# Side-chain swaps in a minibinder against a DUF507 family protein

The target was a DUF507 family protein.

Target sequence: MSCYFRHIKGILNEAGIEVTPGNKKEIDQAIHQIVEVAYKDCPHTWKKLRQQIIGDEQKKQDLVRRLQDALR

Starting minibinder: HKEMVLIFKLLLKNKDYEKFLKMLIDFLKEIRDNFSPEEQDDIDDVRDDAISFKRFLLDNLGDPEAEEITRDFAEVAIDFLEELLA

Structure prediction before any mutation:
């Protein structure tokens, strides 16, 4: 389990994404790409995610949409 | 092994993240072979993340944001251990 998935479970649910053993690497890679962090770097990815979702509902909804587009 | 969770909680309370991460890395290696292959994959993921956070913390000494990000991981790691060792 990537270090930040528990913190973004609500965002994944809103995007309609169910985390499975078979897709968690693909989800992790997509999130790294969205926040522009080279794979694999959990600390920097969580830093960037945290900055986007704290106190900014529009950025949170943009993240949901970008995840949906990346993972379909 | 359940007694170790109390030690990790104490280290987190005392904000001793470097020792938390060092002990977590060693502890996960020690217990790994006692679990199923699926649980071993999860243990390996958490251990790899802990190694990354140890380096991150050393690269960002004294940065309060880096400490907050590391604390968020430590909380996830404790939750993981509680579920694993239940």
């Amino acid at each position: 389990m990537s270090c930040y998935f528990r913190h973004i479970k609500g965002i994944l649910n809103e995007a309609g994404i169910e985390v499975t053993p078979g897709n968690k690497k693909e989800i992790d890679q997509a999130i790294h790409q969205i926040v522009e962090v080279a794979y694999k770097d959990c600390p920097h990815t969580w830093k960037k995610l945290r900055q986007q979702i704290i106190g900014d509902e529009q950025k949170k909804q943009d993240l949901v949409r970008r995840l949906q587009d990346a993972l379909r | 092994h359940k007694e170790m969770v109390l030690i990790f909680k104490l280290l987190l309370k005392n904000k001793d993240y470097e020792k938390f991460l060092k002990m977590l890395i060693d502890f996960l290696k020690e217990i790994r072979d006692n679990f199923s292959p699926e649980e071993q994959d999860d243990i390996d993921d958490v251990r790899d993340d802990a190694i990354s956070f140890k380096r991150f913390l050393l690269d960002n000494l004294g940065d309060p944001e880096a400490e907050e990000i590391t604390r968020d991981f430590a909380e996830v790691a404790i939750d993981f251990l509680e579920e694993l060792l239940a």

All structures and binding outcomes described here were predicted by computation, not measured.

## The helix faces toward the target's Trp46 and Cys3

The first variant carried I69K, in the binder's helix 4, where Ile69 had rested against the target's Trp46 and Lys47. It was predicted to bind far worse than the starting design, which remained the reference, meaning the best design so far. No reliable bound arrangement emerged. Lysine probably failed because it put a positive charge on a nonpolar contact, beside a target lysine.

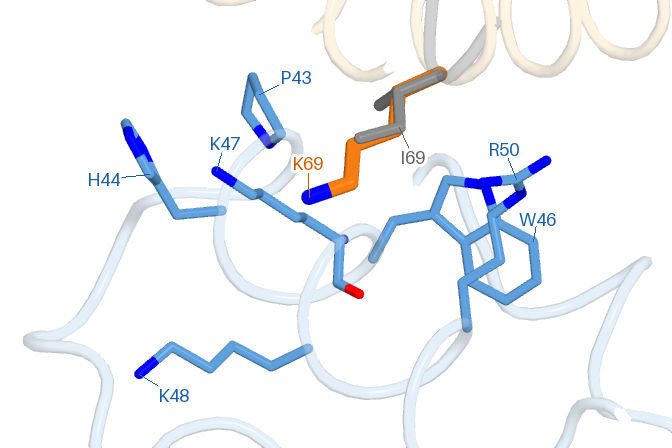
I69K laid onto the reference pose, with the old side chain gray, the new one orange, and target Pro43, His44, Trp46, Lys47, Lys48 and Arg50 blue. In every panel, a dashed line is a polar contact in that particular model; some don't hold up in repeat predictions, and the text doesn't count them.

In helix 3, F53P replaced a ring that lay against the target's Cys3, Cys42 and Pro43. This variant was expected to be a much weaker binder, and its position on the target was uncertain. Proline lacks both the broad ring and the backbone hydrogen needed for helical hydrogen bonding, so it may have harmed the contact and the helix together.

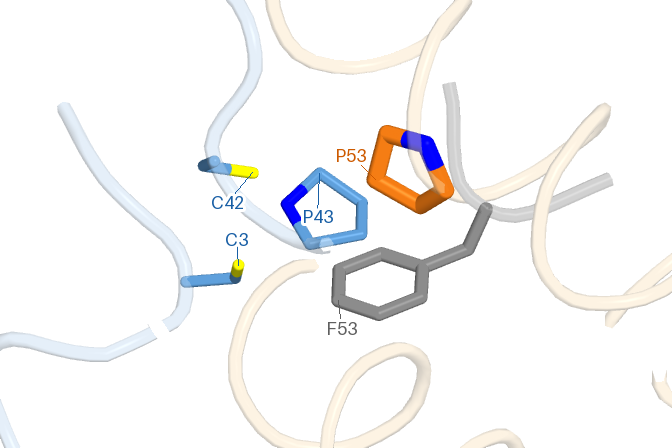
F53P with target Cys3, Cys42 and Pro43.

V46A shortened a helix 3 residue that had no consistent contact with the target. The swap was predicted to be advantageous, and the variant became the reference. Ala46 and the binder's Phe73 both now touched the target's Met1, suggesting that the smaller side chain made room for it. Nearby, the binder's Asp45 moved its salt bridge from target Lys24 to Lys40, while its Asp49 lost a hydrogen bond to the target's Cys3 backbone and contact with Cys42.

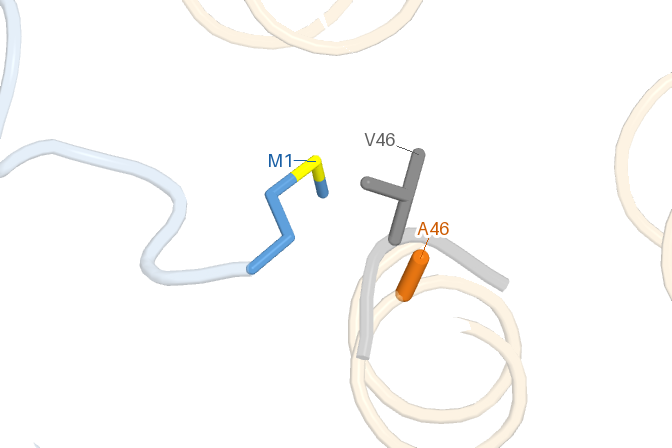
V46A with target Met1.

Next, I69D put an acid in place of the isoleucine lying on the target's Trp46 and Lys47. Predicted binding was far weaker, with no dependable placement of the binder. An acid might seem a good partner for that lysine, but both charges had now failed here. The position apparently needed nonpolar surface, which suits a tryptophan ring and the hydrocarbon stem of a lysine.

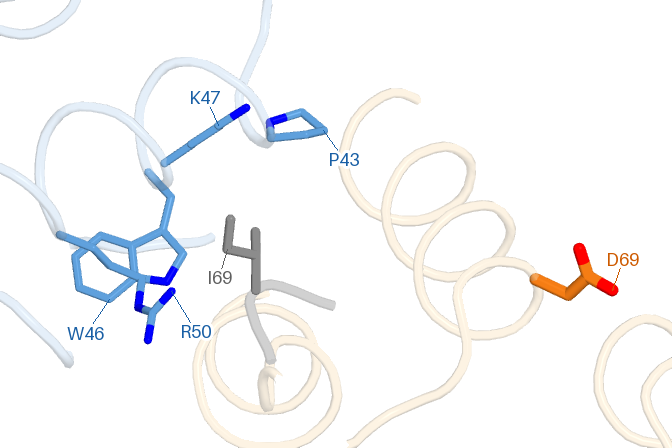
I69D laid onto the reference pose, with target Pro43, Trp46, Lys47 and Arg50.

## Around the target's Arg6 and His7

D79S removed a helix 4 carboxylate that leaned on the target's Arg6 and formed a salt bridge with it. The swap was predicted to be severely damaging, and no trustworthy complex was obtained. Serine is short and neutral, so the lost charge pairing was the likely cause.

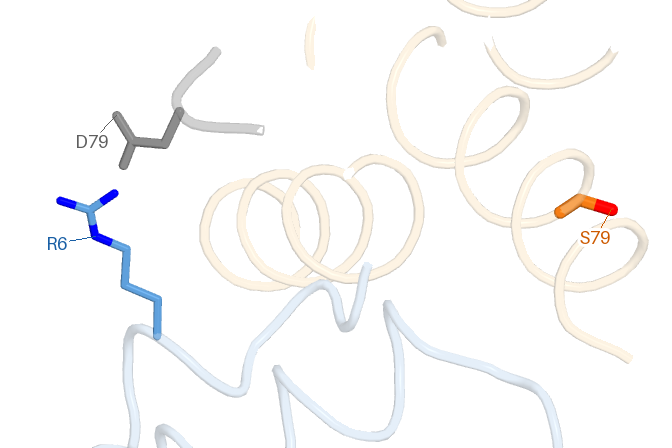
D79S laid onto the reference pose, with target Arg6.

One turn away, V76L enlarged a side chain that sat among the target's Met1, Cys3 and His7. The variant was predicted to bind worse. Leu76 met target Arg6 and His7, and the salt bridge to that arginine passed from the binder's Asp79 to its Glu83. The bridge between binder Asp45 and target Lys40 disappeared. Leucine may have been too bulky to sit where valine had.

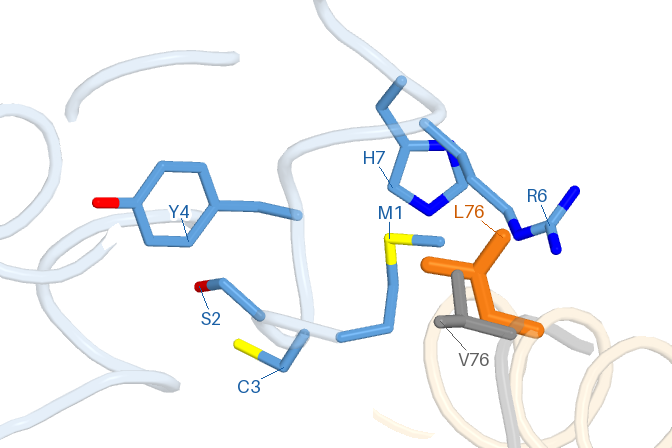
V76L with target Met1, Ser2, Cys3, Tyr4, Arg6 and His7.

D49N+D72M+D79E changed three binder aspartates at once. In helix 3, Asp49 had touched target Cys3 and paired with Lys40. In helix 4, Asp72 had contacted target His7, hydrogen-bonded to Trp46 and paired with Arg50, while Asp79 held target Arg6. The combination was predicted to bind more tightly and became the reference.

Asn49 now hydrogen-bonded to the target's Met1 backbone and touched Cys42. Met72 lay against target His7 and Trp46, giving up the old side chain's polar bonds, and Glu79 kept the bridge to target Arg6, joined by binder Glu83. Methionine plausibly suited its aromatic neighbours, but no swap was tested alone, so none could be given the credit.

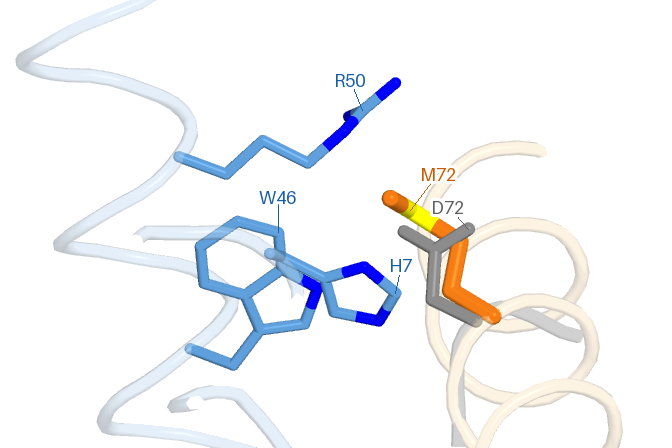
D72M with target His7, Trp46 and Arg50.

V76D then introduced a charge where valine, in this reference, touched the target's Met1, Arg6 and His7. The result was expected to be a stronger binder and was carried forward as the reference. Asp76 stayed against target Arg6 and His7 and added a hydrogen bond to the histidine. Aspartate probably worked because it was compact, like valine, while offering a polar partner and a negative charge near the arginine.

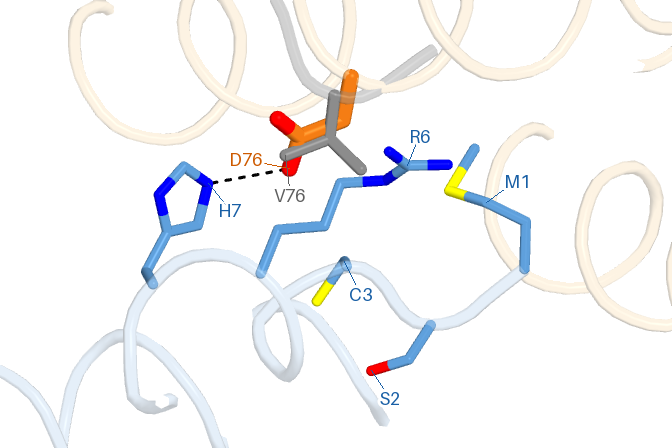
V76D with target Met1, Ser2, Cys3, Arg6 and His7.

With D76H, a ring replaced that aspartate beside the target's Arg6 and His7. This variant was predicted to bind far more weakly. His76 touched target Met1 and Arg6 and hydrogen-bonded to the Ser2 backbone, but no longer engaged His7. The new bond seemingly could not make up for the added bulk, the missing charge and the lost partner.

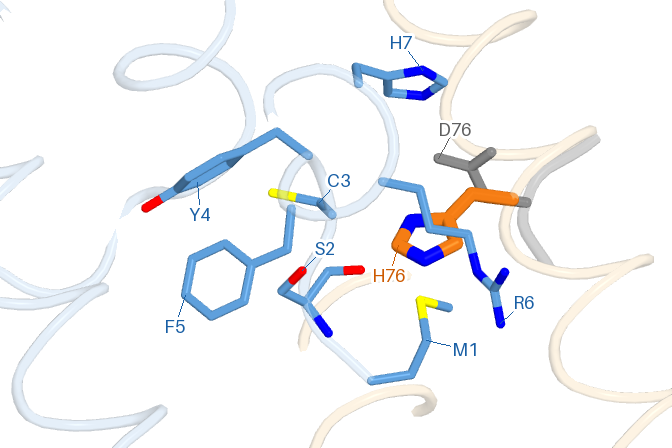
D76H with target Met1, Ser2, Cys3, Tyr4, Phe5, Arg6 and His7.

## The target patch from Pro43 to Lys47

S36N+I51R+F56Y altered one loop residue and two in helix 3. Neither Ser36 nor Ile51 had a lasting target contact, whereas Phe56 covered the target's Pro43 and His44. Together the swaps were predicted to be highly damaging. The binder shifted, none of the new residues held on to the target, and binder Asp45 lost its hydrogen bond to target Met1. The tyrosine hydroxyl may have fitted poorly, though the other swaps could also have been responsible.

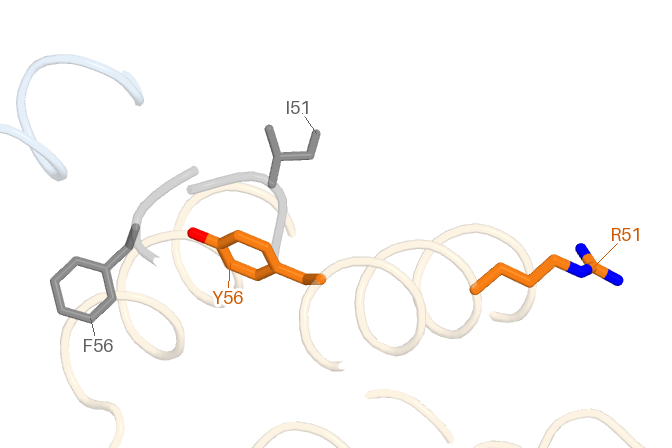
F56Y and I51R, with the old binder laid onto the new pose and no target residue near enough to draw.

F53Y added a hydroxyl to the ring resting on the target's Cys3 and Pro43. The variant was predicted to bind worse. Tyr53 kept the same partners, so the contacts did not explain the drop. One possibility was the cost of partly burying a hydroxyl without a hydrogen-bond partner.

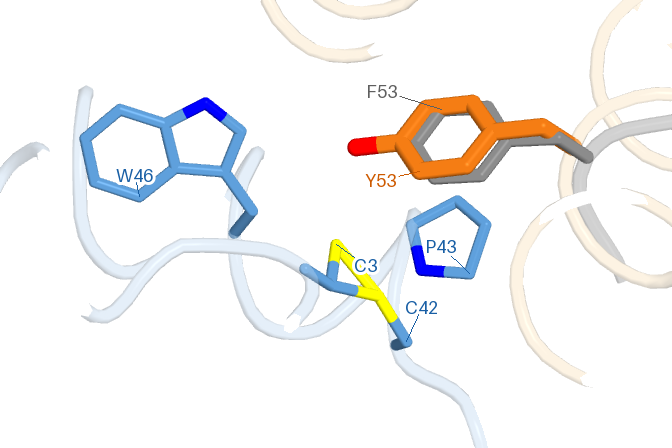
F53Y with target Cys3, Cys42, Pro43 and Trp46.

I69D was then tried in the current reference, where isoleucine still met the target's Trp46 and Lys47. Once again a much weaker binder was expected, and no convincing pose was found. The gains elsewhere had apparently not relieved the need for a nonpolar residue here.

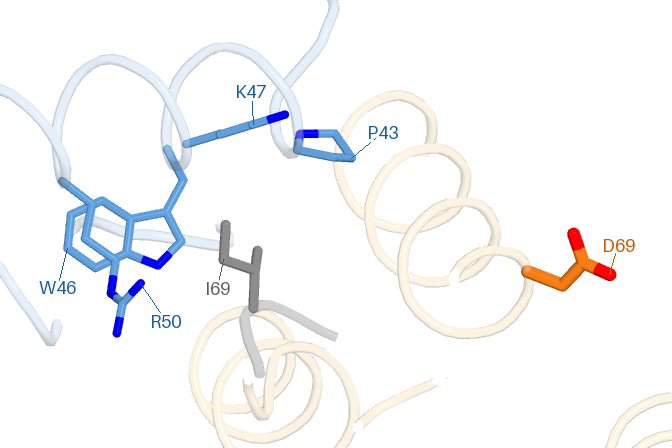
I69D laid onto the reference pose, alongside target Pro43, Trp46, Lys47 and Arg50.

F53W placed a larger ring system at the phenylalanine's contact with target Cys3 and Pro43. Binding was predicted to be weaker. Yet Trp53 retained both partners and also reached target Cys42 and Trp46, so lost contact was not the explanation. Taken with the tyrosine result, this suggested a site already well filled by phenylalanine, where touching more residues did not mean fitting better.

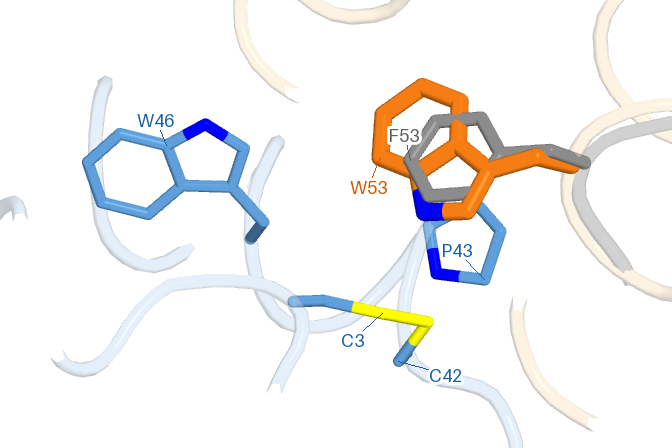
F53W with target Cys3, Cys42, Pro43 and Trp46.

F56V exchanged the ring over the target's Pro43 and His44 for a small branched side chain. The swap was predicted to be damaging. Val56 reached only the proline, while binder Glu65 lost its salt bridge to target Arg50 and binder Ile69 parted from target Lys47. Valine, although nonpolar, was probably too short to cover this surface.

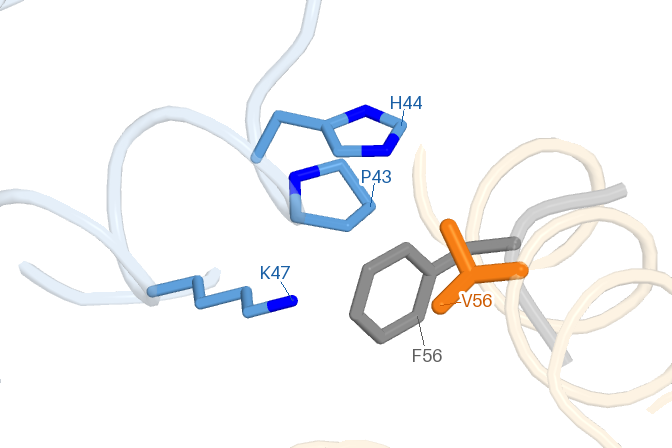
F56V with target Pro43, His44 and Lys47.

## The flanks near the target's Met1 and Arg50

D42W+A46Y+E65D involved both contacting helices. In helix 3, Asp42 had made a backbone hydrogen bond with target Met1 and a salt bridge with Lys24, and Ala46 had touched the same methionine. In helix 4, Glu65 had lain along target Lys47 and paired with Arg50. The variant was predicted to bind far worse.

Trp42 found no stable partner, Tyr46 only grazed target Arg6, and Asp65 scarcely reached target Arg50. New salt bridges formed elsewhere, but the binder's Phe73 and Phe80 both lost the target's Met1. The large rings may have crowded out that methionine, although their effect could not be separated from that of shortening Glu65.

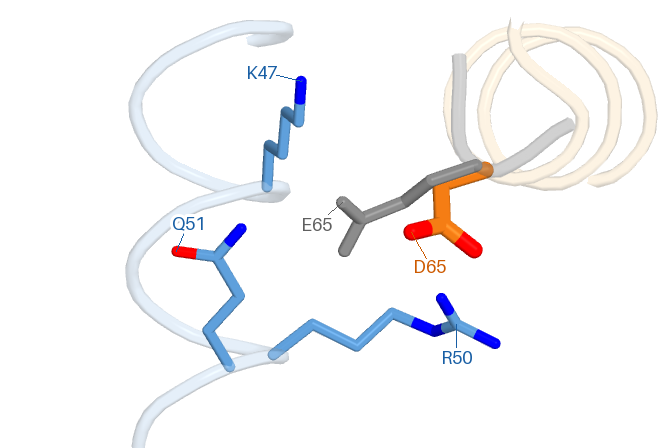
E65D with target Lys47, Arg50 and Gln51.

E68V removed a helix 4 acid that only brushed the target's Arg50. The swap was predicted to be tolerated, with binding about unchanged, and the reference was kept. Val68 was just as marginal a contact, while binder Asp63 gained a salt bridge to target Lys47 and binder Glu65 a hydrogen bond to target Gln51. Position 68 probably contributed little in this background.

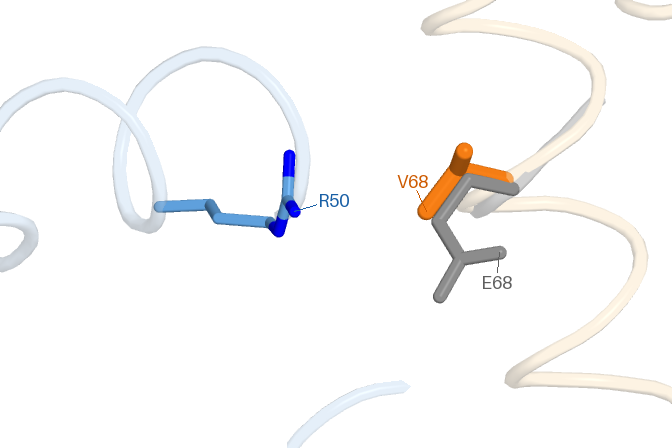
E68V with target Arg50.

## The whole interface

The best design carried V46A+D49N+D72M+V76D+D79E. It was predicted to bind far better than the starting design, and its interface was modelled with confidence.

Final minibinder: HKEMVLIFKLLLKNKDYEKFLKMLIDFLKEIRDNFSPEEQDDIDDARDNAISFKRFLLDNLGDPEAEEITRMFAEDAIEFLEELLA

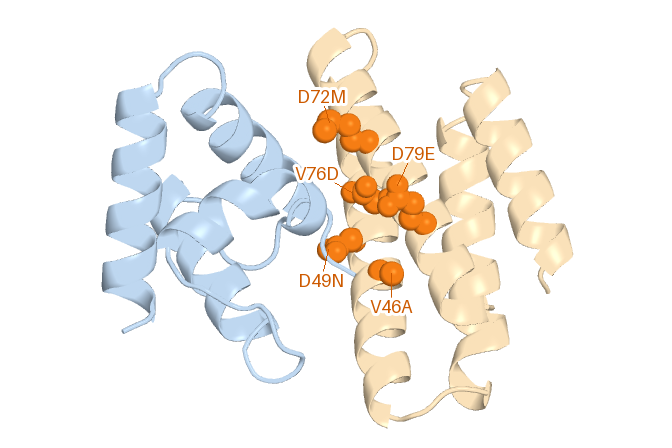
The final complex, with the target pale blue, the binder pale orange and the side chains that differ from the start as orange spheres.

The predictions favored a nonpolar core on binder helices 3 and 4: Phe53 on target Cys3 and Pro43, Phe56 on target Pro43 and His44, and Ile69 on target Trp46 and Lys47. They also favored a small residue at binder position 46, where alanine joined Phe73 and Phe80 around the target's Met1.

Beside that core, the preferred side chains were acidic, with a compact Asp76 hydrogen-bonding to target His7 and an acid at 79, supported by Glu83, pairing with target Arg6. The binder's Asp42, Asp45 and Glu65 paired with target Lys24, Lys40 and Arg50, respectively, although their individual worth was not tested. Likewise, the binder's Asn49, Met72 and Glu79 were favored only as a set.

In the binder, the predictions argued against either charge at 69, proline or a larger ring at 53, valine at 56, bulkier residues at 76 and loss of the acid at 79. Overall, they favored side chains matched in size and polarity to their own patch of the target, even over those that touched more of it.